Substitutions in a minibinder designed against a Roseateles FliJ family protein

The target was a flagellar FliJ family protein from an unclassified Roseateles.

Target sequence: MSVLIEKSLDTLIELRGRDLEARQADLAGKQVVCARIEANIERLHALMDGVSTAQAPSLAENTAAYKTSLLELAEGQRRELEQRRQHVEQAREAVLDAARRKQVLEQLLQQSRARAQFARQRQQQKQQDELATQMWSRRPA

Starting binder sequence: QAAKSRLLEYDIRLLEQLAALAKKNPAPPDFPEAVGALIEEFLEDADDDDDDGDDVKRRFKRLLKLFKKRR

In silico complex, binder last:
């Protein structure tokens, strides 16, 4: 009876493990997107710094216009990054939920194994008691 | 795949905006070279992925030609 329950729990734990791995892969992919956008924001700031060092006076107005445009691009990238960070947080919660669902089944399996072990110990003690009784009670009538 | 295609689309969108900025008027002397170097870096990242997204790689190469001509 409990062996069938334990085999079913083993199968379900395996399925929950595969779901957890899928949630972890989804999280990792979303983190890569955030890292790319962060790197692109840094590249835009590096371009703004490079434009600042080109200080020909006849180009000063164009330099300011380019810096303003680069700042606007960086701000757009930061808005996208914030949306992607929210997707990362949702994916983190999905990983925690999948891990919790797997842990619940692991606890049930552990409880089932503990009950089976206790039942075997009780049966073993009962057999030892019966054997001792048979050794004392065995007499020709 | 959808994650790789999305990353390339972010890069292309940014580069298209930089190309439009570079076309407006005389740019500071090193701006087209800096943007060209950035495009080459993105192309190297795209070439490391398998030959999927050929349209994306063609868009990168078109952008690179614009900045090399503008030097």
């Amino acid at each position: 009876m409990s062996v069938l329950i334990e085999k079913s729990l083993d199968t379900l734990i395996e399925l929950r493990g595969r779901d957890l791995e899928a949630r972890q892969a989804d999280l990792a992919g979303k983190q890569v997107v955030c890292a790319r956008i962060e790197a692109n924001i840094e590249r835009l700031h590096a371009l703004m710094d490079g434009v600042s060092t080109a200080q020909a006076p006849s180009l000063a107005e164009n330099t300011a216009a380019y810096k303003t445009s680069l700042l606007e691009l960086a701000e757009g990238q930061r808005r996208e990054l914030e949306q992607r960070r929210q997707h990362v947080e949702q994916a983190r919660e999905a990983v925690l939920d999948a891990a919790r669902r797997k842990q619940v089944l692991e606890q049930l399996l552990q409880q089932s194994r503990a009950r089976a072990q206790f039942a075997r110990q009780r049966q073993q003690q009962k057999q030892q008691d019966e054997l001792a009784t048979q050794m004392w009670s065995r007499r020709p009538a | 795949q959808a994650a790789k295609s999305r990353l390339l689309e972010y890069d292309i969108r940014l580069l298209e905006q930089l190309a439009a900025l570079a076309k407006k008027n005389p740019a500071p002397p090193d701006f087209p070279e800096a943007v060209g170097a950035l495009i080459e870096e993105f192309l190297e990242d795209a070439d490391d992925d398998d030959d999927d997204g050929d349209d994306v790689k063609r868009r990168f190469k078109r952008l690179l030609k614009l900045f090399k001509k503008r030097r």

All structures and outcomes described here were computed, and none was measured experimentally.

The first mutant carried E41D, in binder helix 2, where the glutamate formed a salt bridge with target R43. The substitution was predicted to be neutral, and the starting design remained the incumbent. The shorter aspartate hardly reached R43, but binder D45 paired with that arginine instead, which may have compensated.

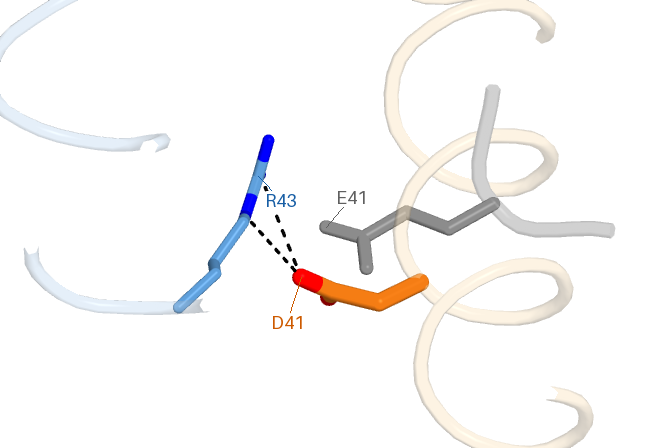
E41D beside target R43, with the old side chain in gray, the new one in orange and the target in blue. Only one of the repeated predictions is pictured each time, with dashes for its possible hydrogen bonds; only those that persist from model to model count as bonds in the text.

F31E/V35Y changed two residues of helix 2. Binder F31 had packed against target V51, Y66 and L70, while binder V35 only grazed target L47. The mutant underperformed in silico and was discarded. It could not be placed reliably on the target. A carboxylate on this hydrophobic patch was a plausible cause, although the bulky tyrosine may also have interfered.

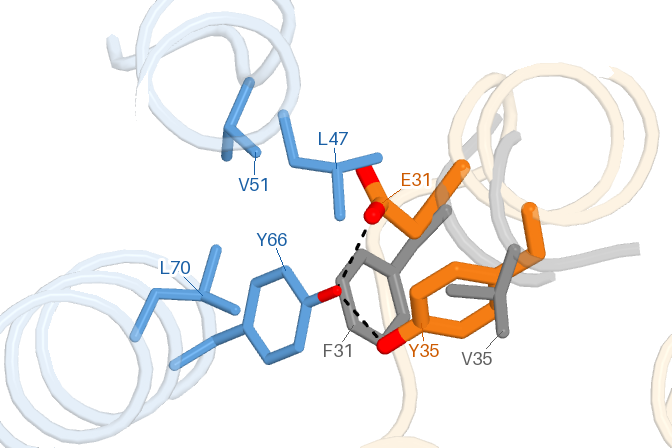
F31E/V35Y with target L47, V51, Y66 and L70.

Y10L replaced a helix 1 tyrosine that lay against target V33, I37 and E80 and hydrogen-bonded to E80 and R84. It was predicted to be beneficial and became the incumbent. Leucine kept only the contact with I37, while binder R13 gained a salt bridge to target E80. A compact nonpolar side chain may have suited I37 while leaving E80 free to pair with the arginine.

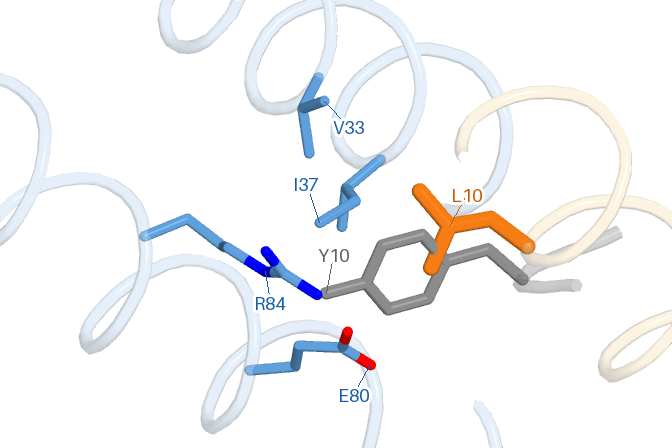
Y10L with target V33, I37, E80 and R84.

In D11P/L38R, the helix 1 aspartate had formed a salt bridge with target R36 and a hydrogen bond with N40, and the helix 2 leucine had rested on target R43. The pair was predicted to be strongly deleterious and was dropped. No dependable binding geometry emerged. Proline could have distorted the helix as well as removing the polar contacts, and arginine could have repelled R43, but these effects were not separated.

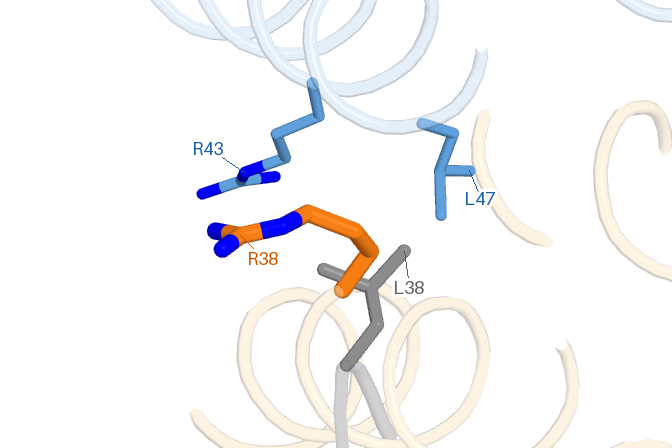
L38R with target R43 and L47.

L38I altered the same leucine next to target R43. This mutant outperformed the incumbent in silico and replaced it. Isoleucine retained the R43 contact and also reached target L47, suggesting that its branched shape fitted better between the leucine and the aliphatic stem of the arginine.

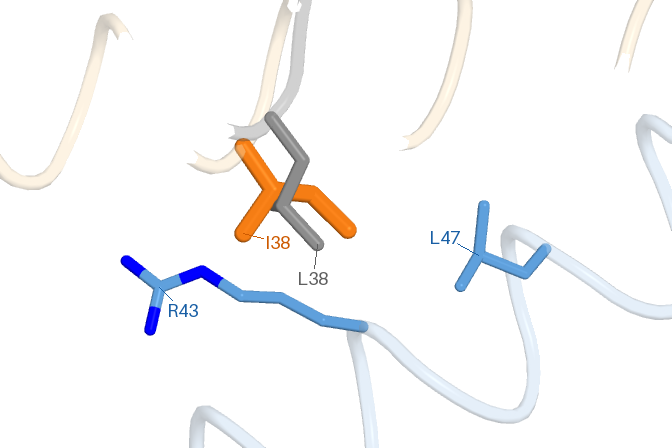
L38I with target R43 and L47.

L10K exchanged the binder leucine that sat against target I37. The substitution was predicted to be harmful, so leucine was retained. Lysine left I37 and formed a salt bridge with target E80, which also brought it near the positive charge of R84. Binder R6 and L7 lost contact with target V33 and V32, respectively. The new ion pair apparently did not repay the lost packing and likely repulsion.

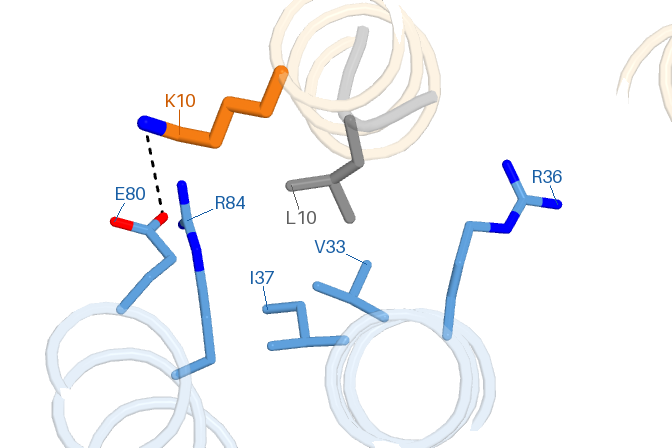
L10K with target V33, R36, I37, E80 and R84.

R6K concerned a helix 1 arginine that touched target V33 and lay near the like-charged R84. It was predicted to be harmless but offered no advantage, and the incumbent stood. Lysine reproduced both the packing and the proximity to R84, as might be expected of another long cationic side chain.

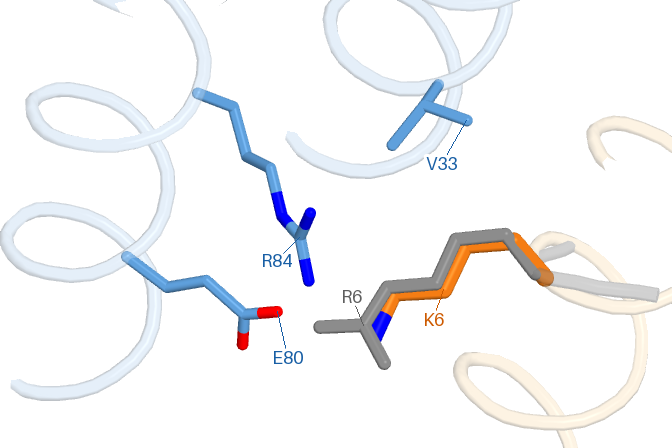
R6K with target V33, E80 and R84.

N25I/A34M involved a binder loop asparagine with no persistent target contact and a helix 2 alanine that just brushed target L47. Together the substitutions were predicted to be helpful, and both were carried forward. I25 packed against target N62, A65 and Y66, with a backbone hydrogen bond to Y66, while M34 covered target L47 and G50. Added nonpolar contact probably outweighed the loss of the backbone hydrogen bond between binder P26 and target N62, though neither substitution was tested alone.

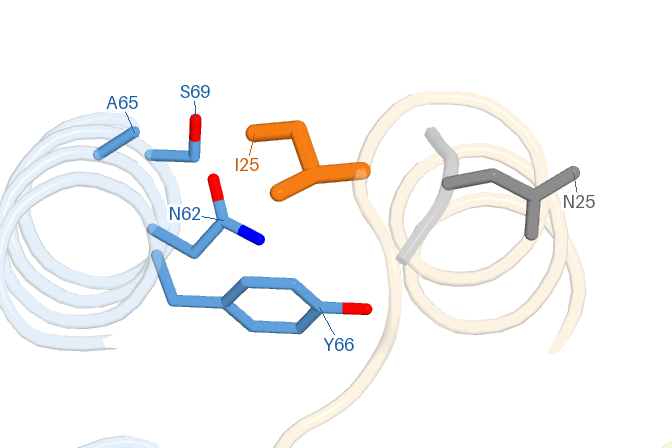
N25I with target N62, A65, Y66 and S69.

L10H/E41W replaced the binder leucine on target I37 and the glutamate paired with target R43. The mutant underperformed by a wide margin in silico and was rejected. Histidine touched target I37 and E80, whereas tryptophan scarcely met R43. Binder A3 and R6 also lost their contacts with target G29 and V33. A more polar residue at position 10 and the missing salt bridge may each have contributed.

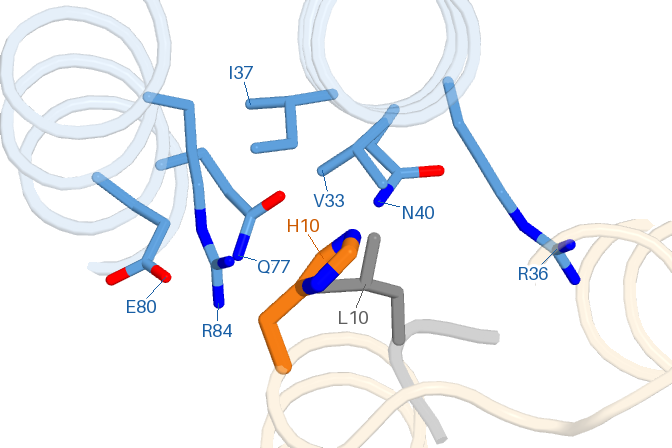
L10H with target V33, R36, I37, N40, Q77, E80 and R84.

F60L lay in binder helix 3, where the phenylalanine had no lasting contact with the target. The prediction was neutral, leaving the incumbent in place. Leucine likewise stayed clear of the target, and small contact shifts elsewhere had no evident net effect.

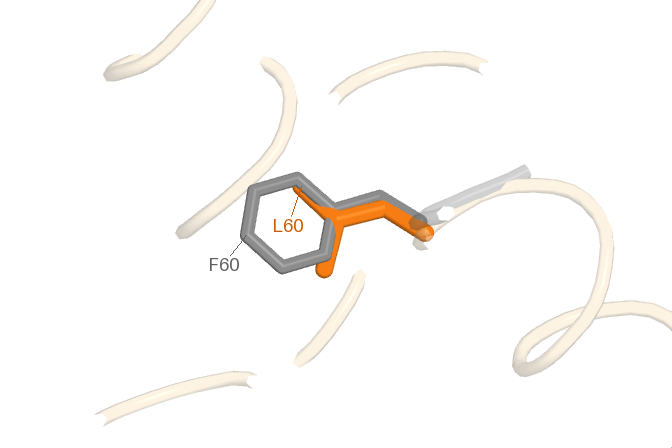
F60L, with no target residue close enough to be drawn.

A27D/D45W combined substitutions at a loop alanine that skimmed target Y66 and a helix 2 aspartate that formed a salt bridge with target R36. It was predicted to be deleterious and was not kept. D27 made no steady contact, and W45 packed against R36 without the charge pairing. Losing that salt bridge may have been costly, although the new charge in the loop could also have been responsible.

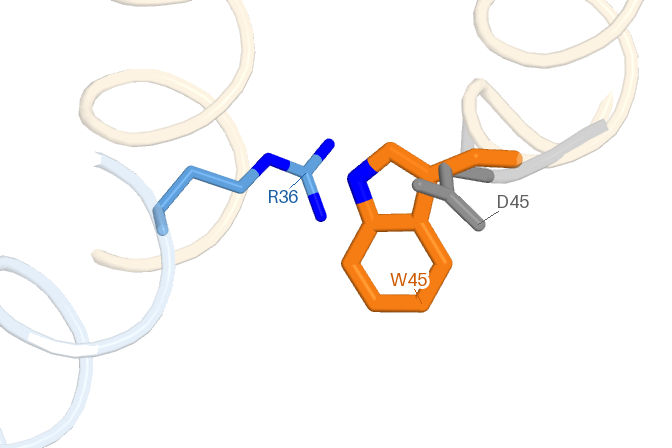
D45W with target R36.

I12L changed a helix 1 residue that did not engage the target. The mutant performed much like the incumbent in silico and was not adopted. Leucine made no stable contact either, consistent with a conservative exchange outside the interface.

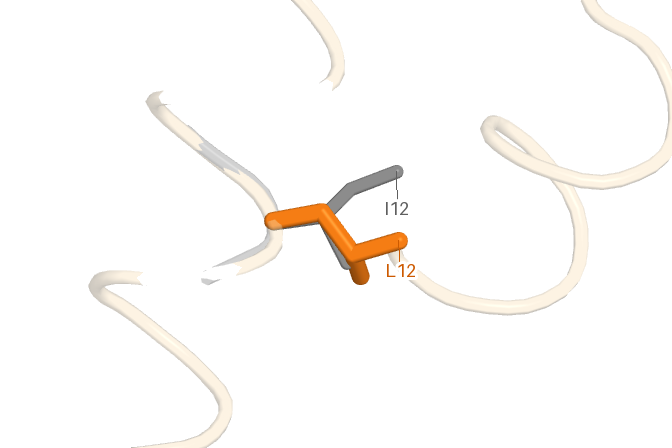
I12L, with no target residue near enough to be shown.

R6Q returned to the binder arginine on target V33 and near R84, which in this incumbent also formed a salt bridge with target E80. The substitution was predicted to be neutral, and arginine stayed. Glutamine preserved the V33 contact and hydrogen-bonded to R84. That bond and the relief of repulsion may have balanced the lost salt bridge.

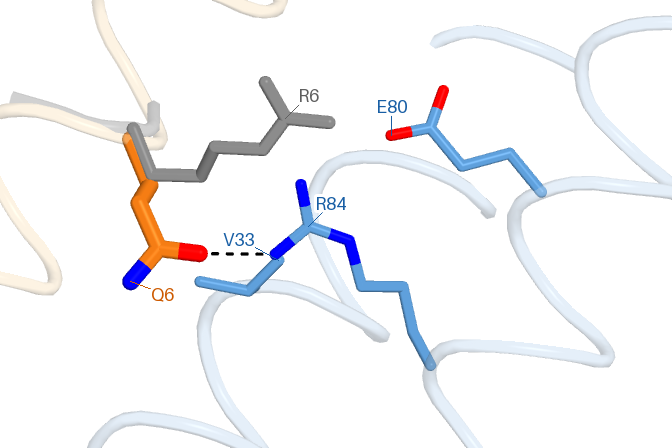
R6Q with target V33, E80 and R84.

A22I enlarged a helix 1 alanine that made only glancing contact with target Y66. It was predicted to be harmless, with no gain, and the incumbent was unchanged. Isoleucine touched Y66 just as lightly, so its extra bulk apparently found little to pack against.

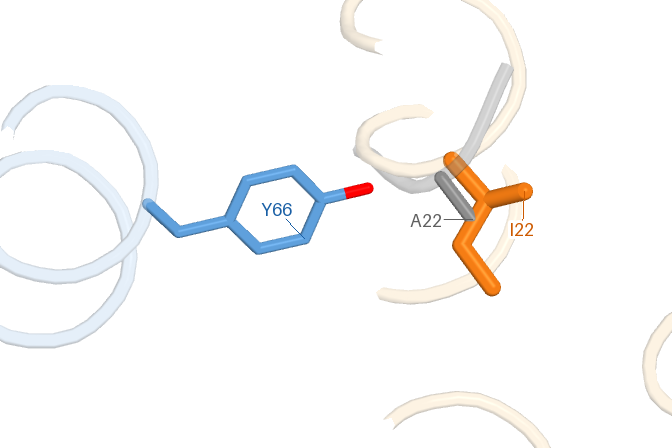
A22I with target Y66.

R6S/F31T shortened the binder arginine beside target V33, E80 and R84 and the phenylalanine that now rested on target L47, Y66 and L70. This combination was predicted to be very harmful and was set aside. Serine barely reached V33, threonine retained only Y66, and binder I25 lost its backbone hydrogen bond to Y66. Reduced packing at either site could have explained the decline.

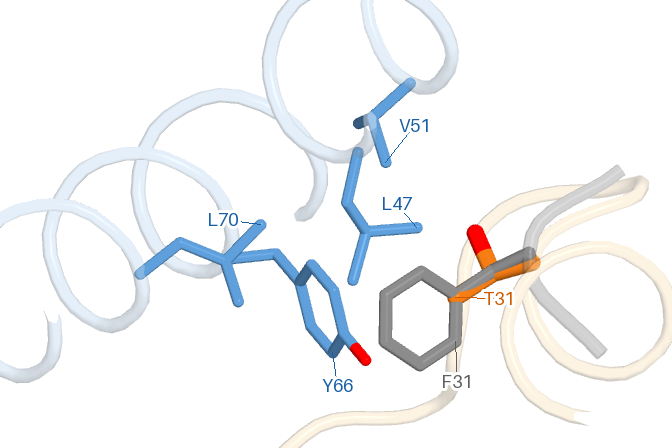
F31T with target L47, V51, Y66 and L70.

L21M replaced a helix 1 leucine that packed against target Y66, S69 and L70 and made a backbone hydrogen bond to Y66. The mutant underperformed in silico, and the incumbent was kept. Methionine contacted the same residues, but the hydrogen bond was absent. The more flexible side chain may have seated this part of the helix less precisely.

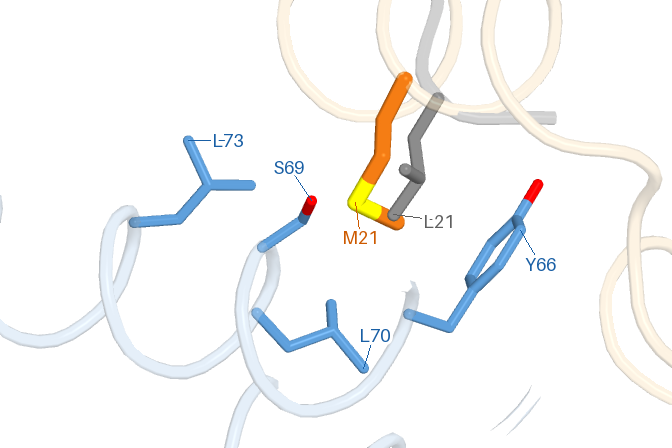
L21M with target Y66, S69, L70 and L73.

A3V/A27P changed a helix 1 alanine lying against target G29 and the loop alanine at the edge of target Y66. The pair was predicted to be beneficial and became the incumbent. V3 extended to target V32, and P27 packed on Y66. Binder P26 regained its backbone hydrogen bond to target N62, and binder P29 contacted target L59. Proline may have stiffened the loop in a favorable shape, but its contribution could not be separated from that of valine.

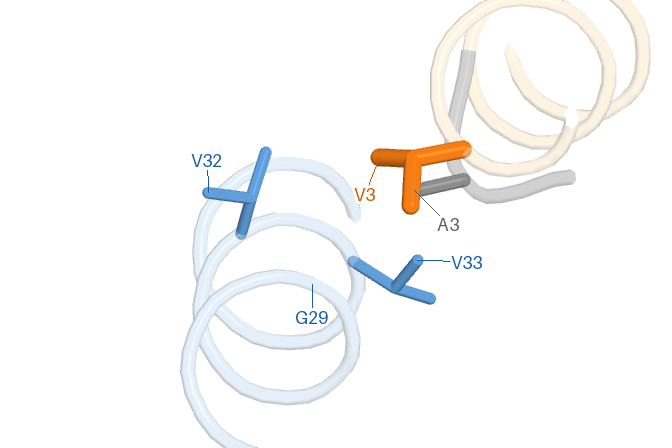
A3V with target G29, V32 and V33.

The best design overall was therefore A3V/Y10L/N25I/A27P/A34M/L38I. It far outperformed the starting design in silico, and its interface was predicted with confidence.

Final binder sequence: QAVKSRLLELDIRLLEQLAALAKKIPPPPDFPEMVGAIIEEFLEDADDDDDDGDDVKRRFKRLLKLFKKRR

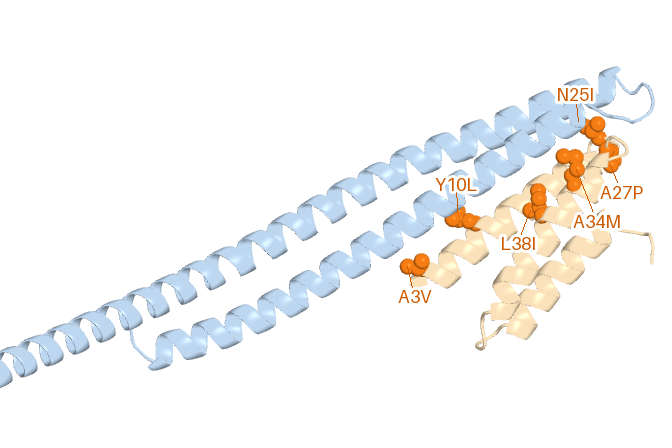
The final complex, with the target in pale blue, the binder in pale orange and side chains that differ from the start as orange spheres.

The predictions favored broad nonpolar coverage of target L47, V51, Y66 and L70, provided by binder L21, F31, M34 and I38 and a loop containing I25, P27 and P28. Along helix 1, binder V3, L7, L10 and L14 covered target V32, V33, I37 and L44. Single substitutions supported leucine over tyrosine or lysine at binder position 10, leucine over methionine at 21 and isoleucine over leucine at 38. The residues at 3, 25, 27 and 34 were supported only in pairs.

Charge was best placed opposite a complementary partner, with binder D11 and D45 at target R36, binder E41 at target R43 and binder R13 at target E80. Binder position 6 accepted arginine, lysine or glutamine, position 41 tolerated aspartate, and the hydrophobic exchanges at 12, 22 and 60 made little difference. The predictions disfavored lysine at 10 and, on the less direct evidence of double mutants, histidine at 10, charged or small polar residues at 31, proline at 11, arginine at 38, and tryptophan in place of the acids at 41 and 45.